# Substitutions in an antibody Fv against a DUF4258 domain-containing protein

Target, a DUF4258 domain-containing protein: MDIKKIQTKIKSGEYEISYHAEKERYAEDIDIHDLETAILNGEILEEYVHDPRGPSCLILGYSKGRPIHIVCGYTKTGWIRIITVYIPKAPKWIDEKTRAKGEKNGS

Starting Fv, numbered sequentially along each chain: VH: QVQLVQSGAEVKKPGASVKVSCKASGYTFTHYDIEWVRQAPRQGLEWMGEIIVRRGTARLNQKFKDRVTMTRDTSTSTVYMELSSLRSEDTAVYYCARQALGARLAYWGQGTLVTVSS VL: DIVMTQTPLSLSVTPGQPASISCRSSQSVVYKSGFTTLYWYLHKPGQPPQLLIYEASKRASGVPDRFSGSGSGTDFTLKISRVEAEDVGVYYCMQARQDPTTFGGGTKVEIK

Predicted structure:
């Protein structure tokens, strides 16, 4: 997946947010501006080429100084689907870029 | 490299307005927001608000909401802070600042002294 | 607004000696995730403020390791292990948990 193409879709509003991602972002006070800002300054940390729902990736970005992880893929219509949004924390993450050993899955 | 260059010092009378500019360079202007902080003589730092550069909308400290307007011009990569109905206690150095990844208020402009005197 | 209270208001320190500055917030500056929105800045006359510490304990790029931050919840500390002449200025803590973002009143550090 290409970060520049993802960012273009975000700027144009061509994305949707899953029900799970909405619940997670509300729980952490991550508003729509935070989500968009994080993607626009973000980088792809991991790619998930074998996701049953199609290829997806993990983006690390920042808003208001907070690191935010975003998992996204493409819809059938070519929009971005935001699958999961969360703040990276222990025990799964040693820091915002480093996954703890033994932690592996499509998240 | 990230640079924020502000307009020069200004002297104003009470009741006037001032508009301070902050020109950004070294990054994609619309990907980062700009915040404004001031410091009056012999006083602490005071956050005034933030302009959401991509949208052109502001988050303001309620203390200033009736007197402050924050705008931007994407064609010149410049943000503006306008403070109206000036009082002597608005005499301060005004700073614009941008986040670094992971940290707020990391890159600062050089500051703009605004003096309000009769 | 979240009130940030710094102590002491000033410090006079012999060069090479440690310094410690306390910052207390009127309510928690920590998100549910544990993410801590506590910053430290140094402001020298004639210069813009300089970021020293973010996330309570992380040093900003280029900040010497004699600066360290610690604390949680509402109670935070900045330590300078050996004060040097270039460390003179006013130190501010800042919270970013809630609008308006607010600063402490400052702690002036001087060399005696």
């Amino acid at each position: 997946m290409d970060i520049k193409k993802i960012q273009t879709k975000i700027k144009s509003g061509e994305y949707e947010i899953s029900y799970h991602a909405e619940k997670e972002r509300y729980a952490e006070d991550i508003d729509i501006h935070d989500l968009e800002t994080a993607i626009l300054n973000g980088e792809i940390l991991e790619e998930y080429v074998h996701d049953p729902r199609g290829p997806s990736c993990l983006i690390l970005g920042y808003s208001k100084g907070r690191p935010i992880h975003i998992v996204c893929g493409y819809t059938k219509t070519g929009w971005i689907r935001i699958i999961t949004v969360y703040i990276p924390k222990a025990p799964k993450w040693i820091d915002e870029k480093t996954r703890a050993k033994g932690e592996k899955n499509g998240s | 490299q990230v640079q924020l260059v502000q307009s020069g010092a200004e002297v104003k009378k009470p009741g006037a307005s001032v508009k301070v500019s902050c020109k950004a360079s070294g990054y994609t202007f619309t990907h980062y927001d700009i915040e404004w902080v001031r410091q009056a003589p012999r006083q602490g730092l005071e956050w005034m608000g933030e302009i959401i550069v991509r949208r052109g909308t502001a988050r303001l400290n309620q203390k200033f909401k009736d007197r402050v307007t924050m705008t931007r011009d994407t064609s010149t990569s410049t943000v503006y802070m306008e403070l109206s109905s000036l009082r002597s206690e608005d005499t301060a150095v005004y700073y614009c600042a941008r986040q670094a990844l992971g940290a707020r208020l990391a890159y600062w402009g050089q500051g703009t002294l605004v003096t309000v005197s009769s | 607004d979240i009130v940030m209270t710094q102590t002491p208001l000033s410090l006079s320190v012999t060069p090479g000696q440690p310094a410690s500055i306390s910052c207390r917030s009127s309510q928690s500056v920590v998100y549910k995730s544990g993410f801590t929105t506590l910053y430290w800045y140094l402001h020298k006359p004639g210069q813009p403020p300089q970021l020293l510490i973010y996330e309570a304990s992380k040093r900003a790029s280029g900040v010497p390791d004699r600066f360290s931050g610690s604390g949680s919840g509402t109670d935070f500390t900045l330590k300078i292990s050996r004060v040097e002449a270039e460390d003179v200025g006013v130190y501010y803590c800042m919270q970013a948990r809630q609008d308006p973002t607010t600063f402490g009143g400052g702690t002036k550090v001087e060399i005696k």

All structures and binding outcomes below are computed predictions, not measurements.

## Trial 1. Light-chain S33Q

Swapping in light-chain S33Q was predicted to leave the Fv a weaker binder. The substitution lengthened a small polar side chain in CDR-L1. Neither design could be placed reliably on the target, so contacts could not explain the loss. The starting design remained the current lead.

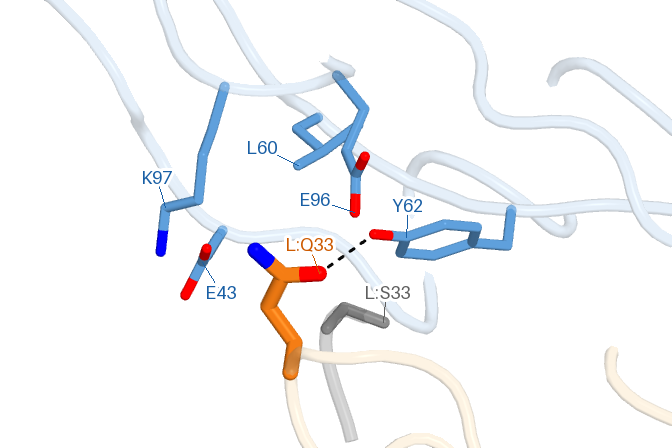
Light-chain S33Q, with the old binder laid onto the new pose, showing the old side chain in gray, the new one in orange, and target Glu43, Leu60, Tyr62, Glu96 and Lys97 in blue. In every panel, a dashed line is a polar contact in that particular model; the text counts only contacts that most of the models share.

## Trial 2. Light-chain Y31H

Light-chain Y31H was modelled as probably a worse binder than the current lead. It gave CDR-L1 a smaller, more polar ring. The binding mode was uncertain with either residue, and Tyr31 was kept.

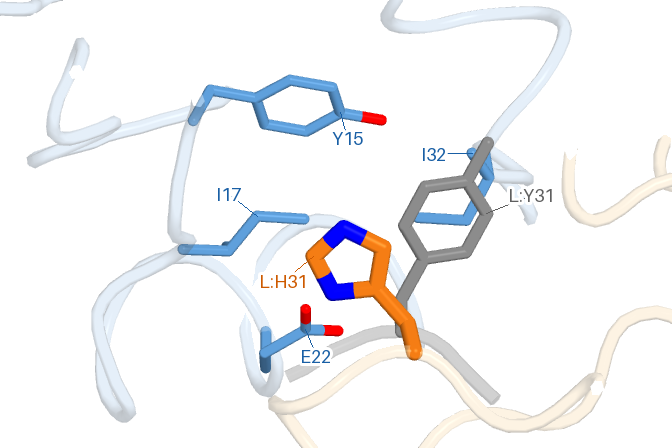
Light-chain Y31H with target Tyr15, Ile17, Glu22 and Ile32, the old binder overlaid on the new pose.

## Trial 3. Heavy-chain H31T

For predicted binding, heavy-chain H31T was detrimental. A short, branched side chain replaced the imidazole ring in CDR-H1. With no dependable structure for either complex, the cause stayed unresolved, and the substitution was dropped.

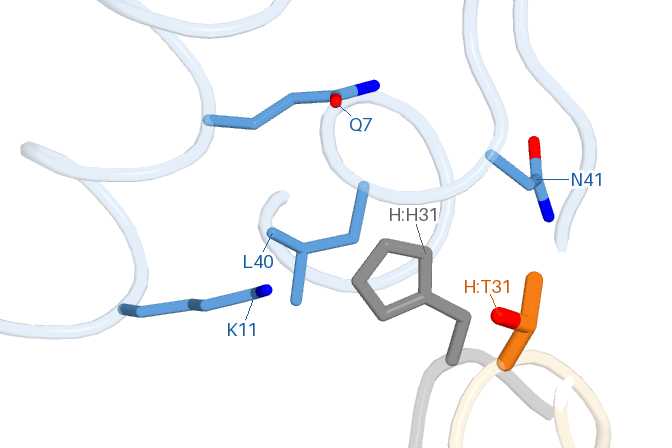
Heavy-chain H31T with target Gln7, Lys11, Leu40 and Asn41.

## Trial 4. Light-chain Y39G

With light-chain Y39G, binding was expected to be compromised. Glycine removed an entire aromatic side chain from CDR-L1 and may have loosened the loop, although neither model supported a reading of the contacts. The current lead was unchanged.

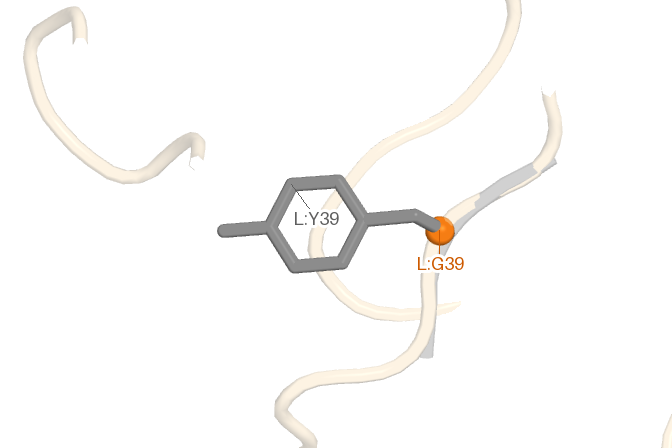
Light-chain Y39G, the old binder overlaid on the new pose, with no target residue near enough to draw.

## Trial 5. Heavy-chain G102S

The modelled interaction between the target and the heavy-chain G102S variant suffered. Serine added a hydroxyl-bearing side chain to CDR-H3 and generally allows fewer backbone conformations. Whether either change mattered was unclear, since both poses were uncertain. Gly102 was retained.

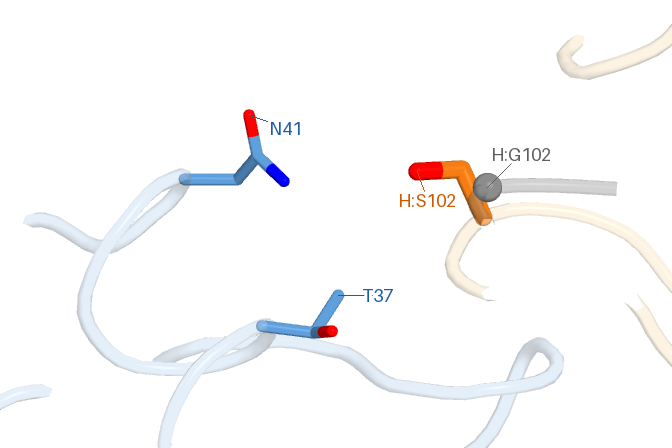
Heavy-chain G102S with target Thr37 and Asn41, the old binder overlaid on the new pose.

## Trial 6. Heavy-chain Y32R

For heavy-chain Y32R, predicted binding deteriorated relative to the current lead. The substitution exchanged a CDR-H1 aromatic ring for a flexible, positively charged side chain. No trustworthy contacts emerged for either residue, and Tyr32 stayed.

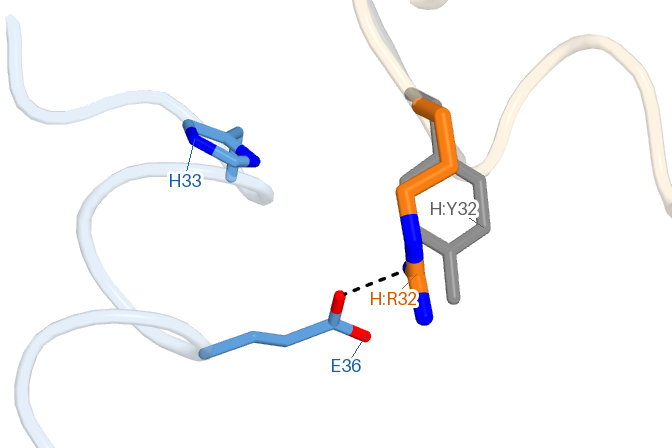
Heavy-chain Y32R with target His33 and Glu36, the old binder overlaid on the new pose.

## Trial 7. Heavy-chain L101F

Introducing heavy-chain L101F was predicted to make the Fv a weaker binder. A hydrophobic CDR-H3 side chain became larger and more rigid. The Fv still lacked a well-defined position on the target, and the variant was set aside.

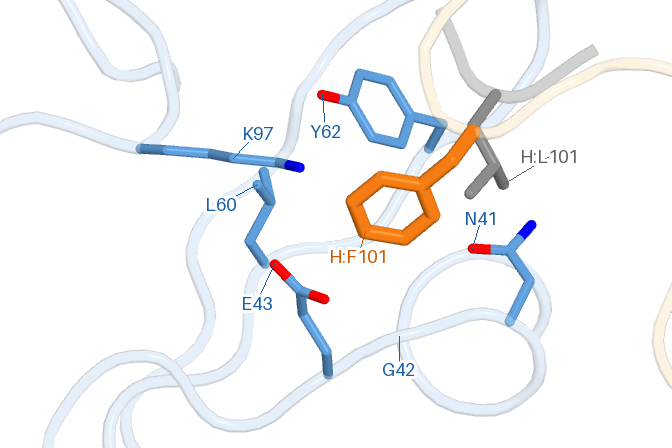
Heavy-chain L101F with target Asn41, Gly42, Glu43, Leu60, Tyr62 and Lys97.

## Trial 8. Light-chain K32Y

Light-chain K32Y was computed to be a probable step down in binding. It replaced a positive charge in CDR-L1 with a neutral aromatic ring. Both complexes were too uncertain to suggest a reason, and the starting design remained the current lead.

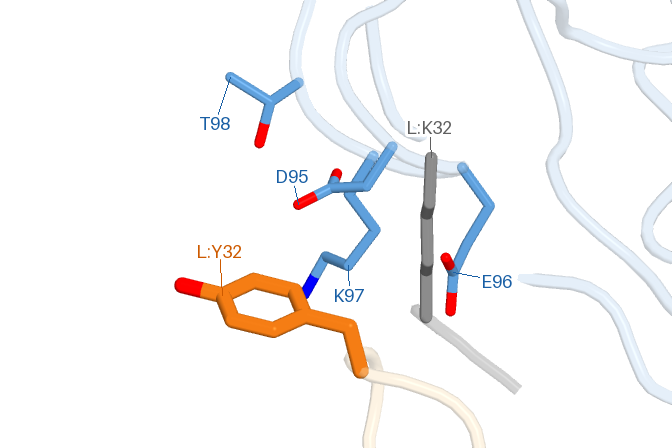
Light-chain K32Y with target Asp95, Glu96, Lys97 and Thr98, the old binder overlaid on the new pose.

## Trial 9. Heavy-chain R54F

As far as predicted binding went, heavy-chain R54F was highly beneficial. With Arg54 in CDR-H2, the Fv had no reliable placement. With Phe54, it adopted a defined pose in which the ring rested against target Glu36 and Leu40.

These residues lie one helical turn apart. The leucine and the aliphatic part of the glutamate plausibly formed a patch better suited to a nonpolar ring than to a charged guanidinium group, which is costly to bury. The variant became the current lead.

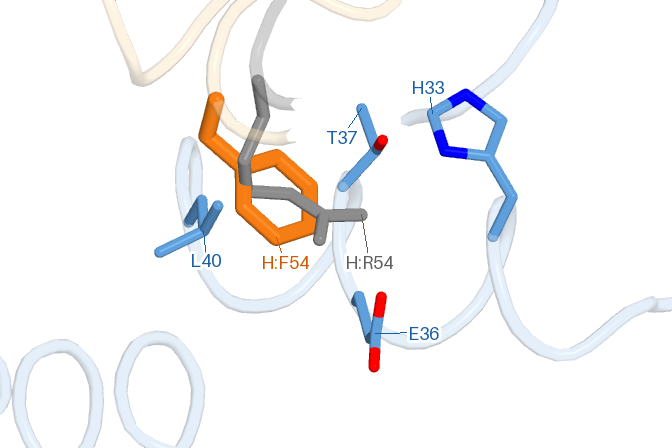
Heavy-chain R54F with target His33, Glu36, Thr37 and Leu40.

## Trial 10. Heavy-chain R104P

With heavy-chain R104P, binding was expected to be essentially untouched. Both arginine and proline at this CDR-H3 position lay against target Lys64. Elsewhere, heavy-chain Arg59 gained a salt bridge to target Asp31, and heavy-chain Gln99 gained a hydrogen bond to the target Lys64 backbone, while light-chain Phe35 lost its packing against target Gly65.

These changes may have offset one another. Removing a positive charge beside the lysine brought no clear net gain, and the current lead kept Arg104.

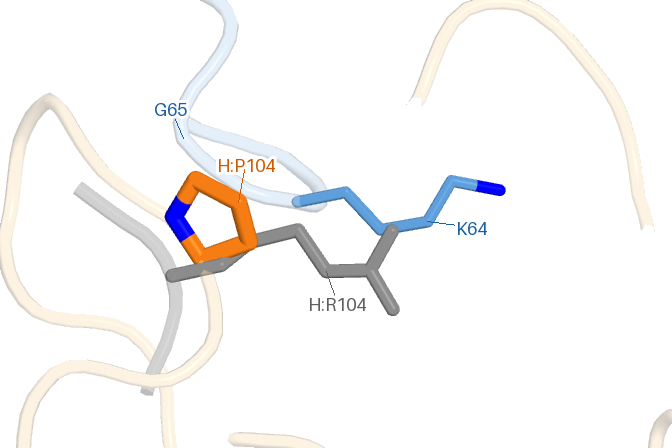
Heavy-chain R104P with target Lys64 and Gly65.

## Trial 11. Heavy-chain L101G

The computed interaction between the target and the heavy-chain L101G variant benefited. Leu101 in CDR-H3 had only grazed target Tyr62, and Gly101 made similarly faint contact with target Tyr62 and Gly65. Heavy-chain Asp33 lost its hydrogen bond to target His33, so the contacts did not account for the gain.

One possibility was that a bulky hydrophobic group was poorly accommodated here, consistent with the phenylalanine result in trial 7. The current lead now carried heavy-chain R54F + L101G.

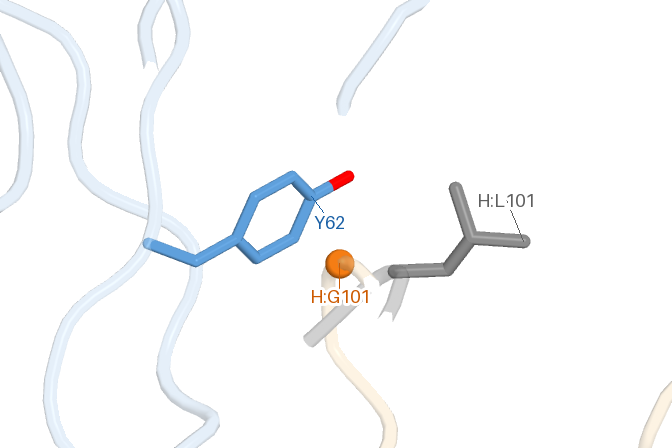
Heavy-chain L101G with target Tyr62.

## Trial 12. Light-chain Y39F

For light-chain Y39F, predicted binding deteriorated sharply against the current lead. Tyr39 in CDR-L1 had lightly contacted target Lys64 and Gly65. Phe39 brushed only Gly65, and the Fv shifted on the target.

Because the two side chains differ only by a hydroxyl, that group probably helped to position the Fv against this target loop. Glycine, which also lacks it, had fared poorly in trial 4. Tyr39 was retained.

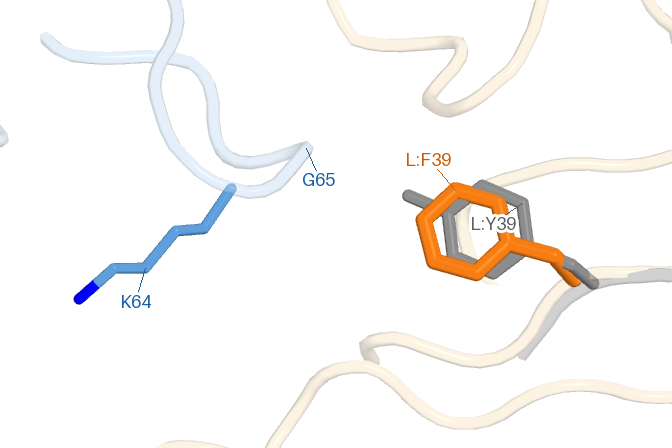
Light-chain Y39F with target Lys64 and Gly65.

## Trial 13. Light-chain S33G

Swapping in light-chain S33G was predicted to leave a far weaker binder. Ser33 in CDR-L1 had sat against target Ile87, whereas the glycine variant could no longer be placed with confidence.

Lost packing or greater loop flexibility may have been responsible. Together with the glutamine result in the starting design, this suggested a preference for a small side chain over either a long one or none. The current lead stood.

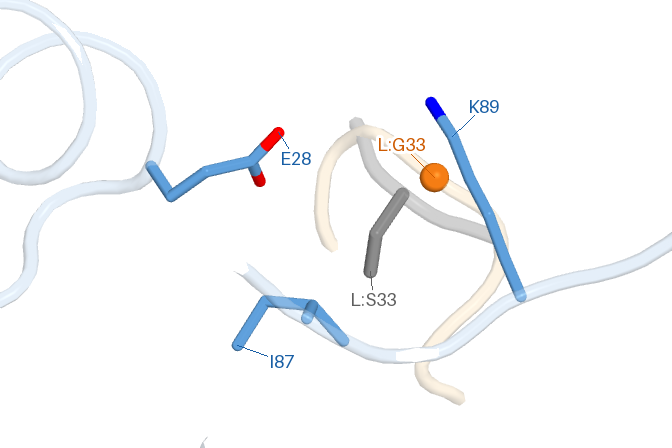
Light-chain S33G with target Glu28, Ile87 and Lys89, the variant overlaid on the earlier design's pose.

## Trial 14. Heavy-chain H31N

Heavy-chain H31N was modelled as probably a neutral change. His31 in CDR-H1 had hydrogen-bonded to target Lys11 and the Leu40 backbone while packing against both residues. Asn31 preserved those bonds and the Leu40 packing, and added a hydrogen bond to target Gln7. It gave up the packing against Lys11, and heavy-chain Arg59 no longer leaned on target Lys64.

Asparagine apparently reproduced the polar role of histidine, which the shorter threonine of trial 3 may not have managed. The current lead kept His31.

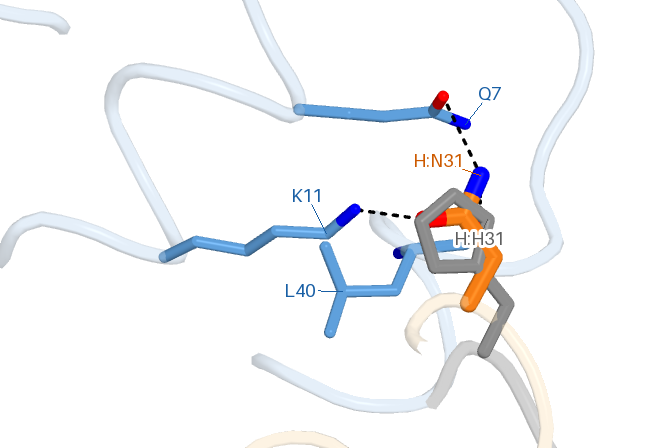
Heavy-chain H31N with target Gln7, Lys11 and Leu40.

## Trial 15. Heavy-chain G101R

In terms of predicted binding, heavy-chain G101R was about neutral. Where glycine had scarcely reached target Tyr62 and Gly65, arginine packed against Tyr62, formed a salt bridge with Glu43 and hydrogen-bonded to the Asn41 backbone. Light-chain Ser33 also gained hydrogen bonds to target Glu28, and heavy-chain His31 met target Asn41. However, heavy-chain Thr30 and His31 lost their hydrogen bonds to target Lys11, and His31 lost its packing there.

The gains seemed to be cancelled by the losses at Lys11. Size alone was evidently no obstacle at position 101, perhaps because arginine, unlike leucine or phenylalanine, could engage polar partners. Gly101 was retained.

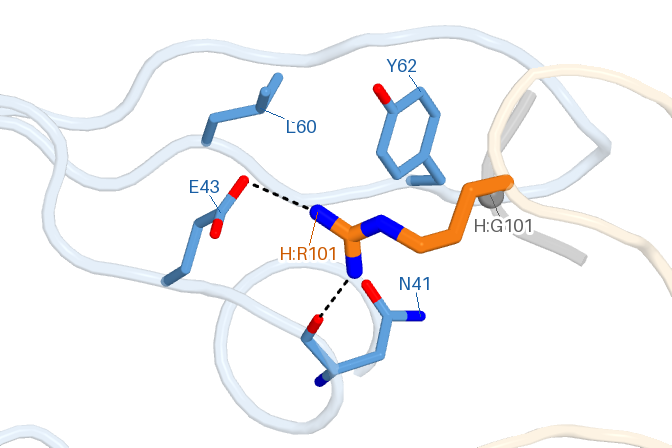
Heavy-chain G101R with target Asn41, Glu43, Leu60 and Tyr62.

## Trial 16. Heavy-chain R104W

With heavy-chain R104W, binding was expected to be greatly improved. Like arginine, Trp104 in CDR-H3 lay against target Lys64. Elsewhere in the heavy chain, His31 gained packing against target Gln7, Phe54 regained it against target Glu36, and Asp33 recovered its hydrogen bond to target His33.

A broad indole ring can cover the aliphatic stem of a lysine and interact favorably with its charge. Since proline had also removed the positive charge without a clear benefit, the aromatic surface was a likelier explanation than relief of repulsion alone. The variant became the current lead.

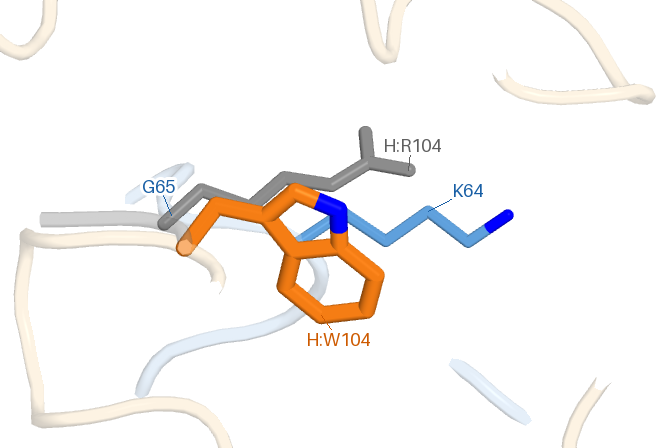
Heavy-chain R104W with target Lys64 and Gly65.

## Final design

The best design carried heavy-chain R54F + L101G + R104W and an unchanged light chain. Its interface was modelled with confidence, and its predicted binding was far better than that of the starting Fv.

Final sequence: VH: QVQLVQSGAEVKKPGASVKVSCKASGYTFTHYDIEWVRQAPRQGLEWMGEIIVFRGTARLNQKFKDRVTMTRDTSTSTVYMELSSLRSEDTAVYYCARQAGGAWLAYWGQGTLVTVSS VL: DIVMTQTPLSLSVTPGQPASISCRSSQSVVYKSGFTTLYWYLHKPGQPPQLLIYEASKRASGVPDRFSGSGSGTDFTLKISRVEAEDVGVYYCMQARQDPTTFGGGTKVEIK

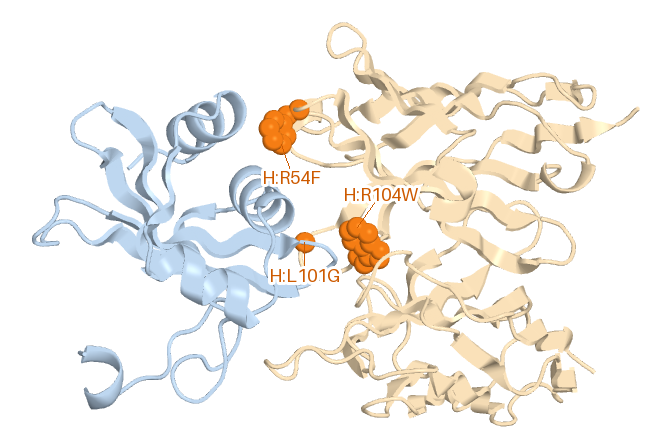
The whole final complex, with the target in pale blue, the binder in pale orange and the side chains that differ from the start as orange spheres.

## What the predictions favor against this target

The predictions most strongly favored aromatic side chains at two heavy-chain positions: Phe54 against target Lys11, Glu36 and Leu40, and Trp104 against target Lys64. Arginine was much poorer at both, and proline was no better than arginine at 104.

Along the target helices, heavy-chain position 31 suited histidine or asparagine, each able to hydrogen-bond to target Lys11 and the Leu40 backbone. Heavy-chain Tyr32 met target Asn41 in the final model. Heavy-chain position 101 accepted glycine or arginine, while bulky hydrophobic residues were disfavored.

On the light chain, the models favored Tyr39, which hydrogen-bonded to the target Lys64 backbone in the final complex, and a small Ser33 against target Ile87. Removing the Tyr39 hydroxyl or the Ser33 side chain caused the largest predicted losses, making these the clearest changes to avoid. Light-chain Tyr31 lay against target Asp29 and Arg66, and had been preferred to histidine in the starting design.

Other contacts supported the modelled interface but were not tested by substitution. Salt bridges joined heavy-chain Arg55 to target Glu36, light-chain Arg97 to target Asp29, and light-chain Asp99 to target Lys64. Heavy-chain Asp33, Ile52 and Arg59 gathered around target His33, although Arg59 also brought a like charge near target Lys64. Light-chain Phe35 covered target Gly65, Arg66 and Pro67. Overall, the predictions favored aromatic packing at target Leu40 and Lys64, with the surrounding polar contacts preserved.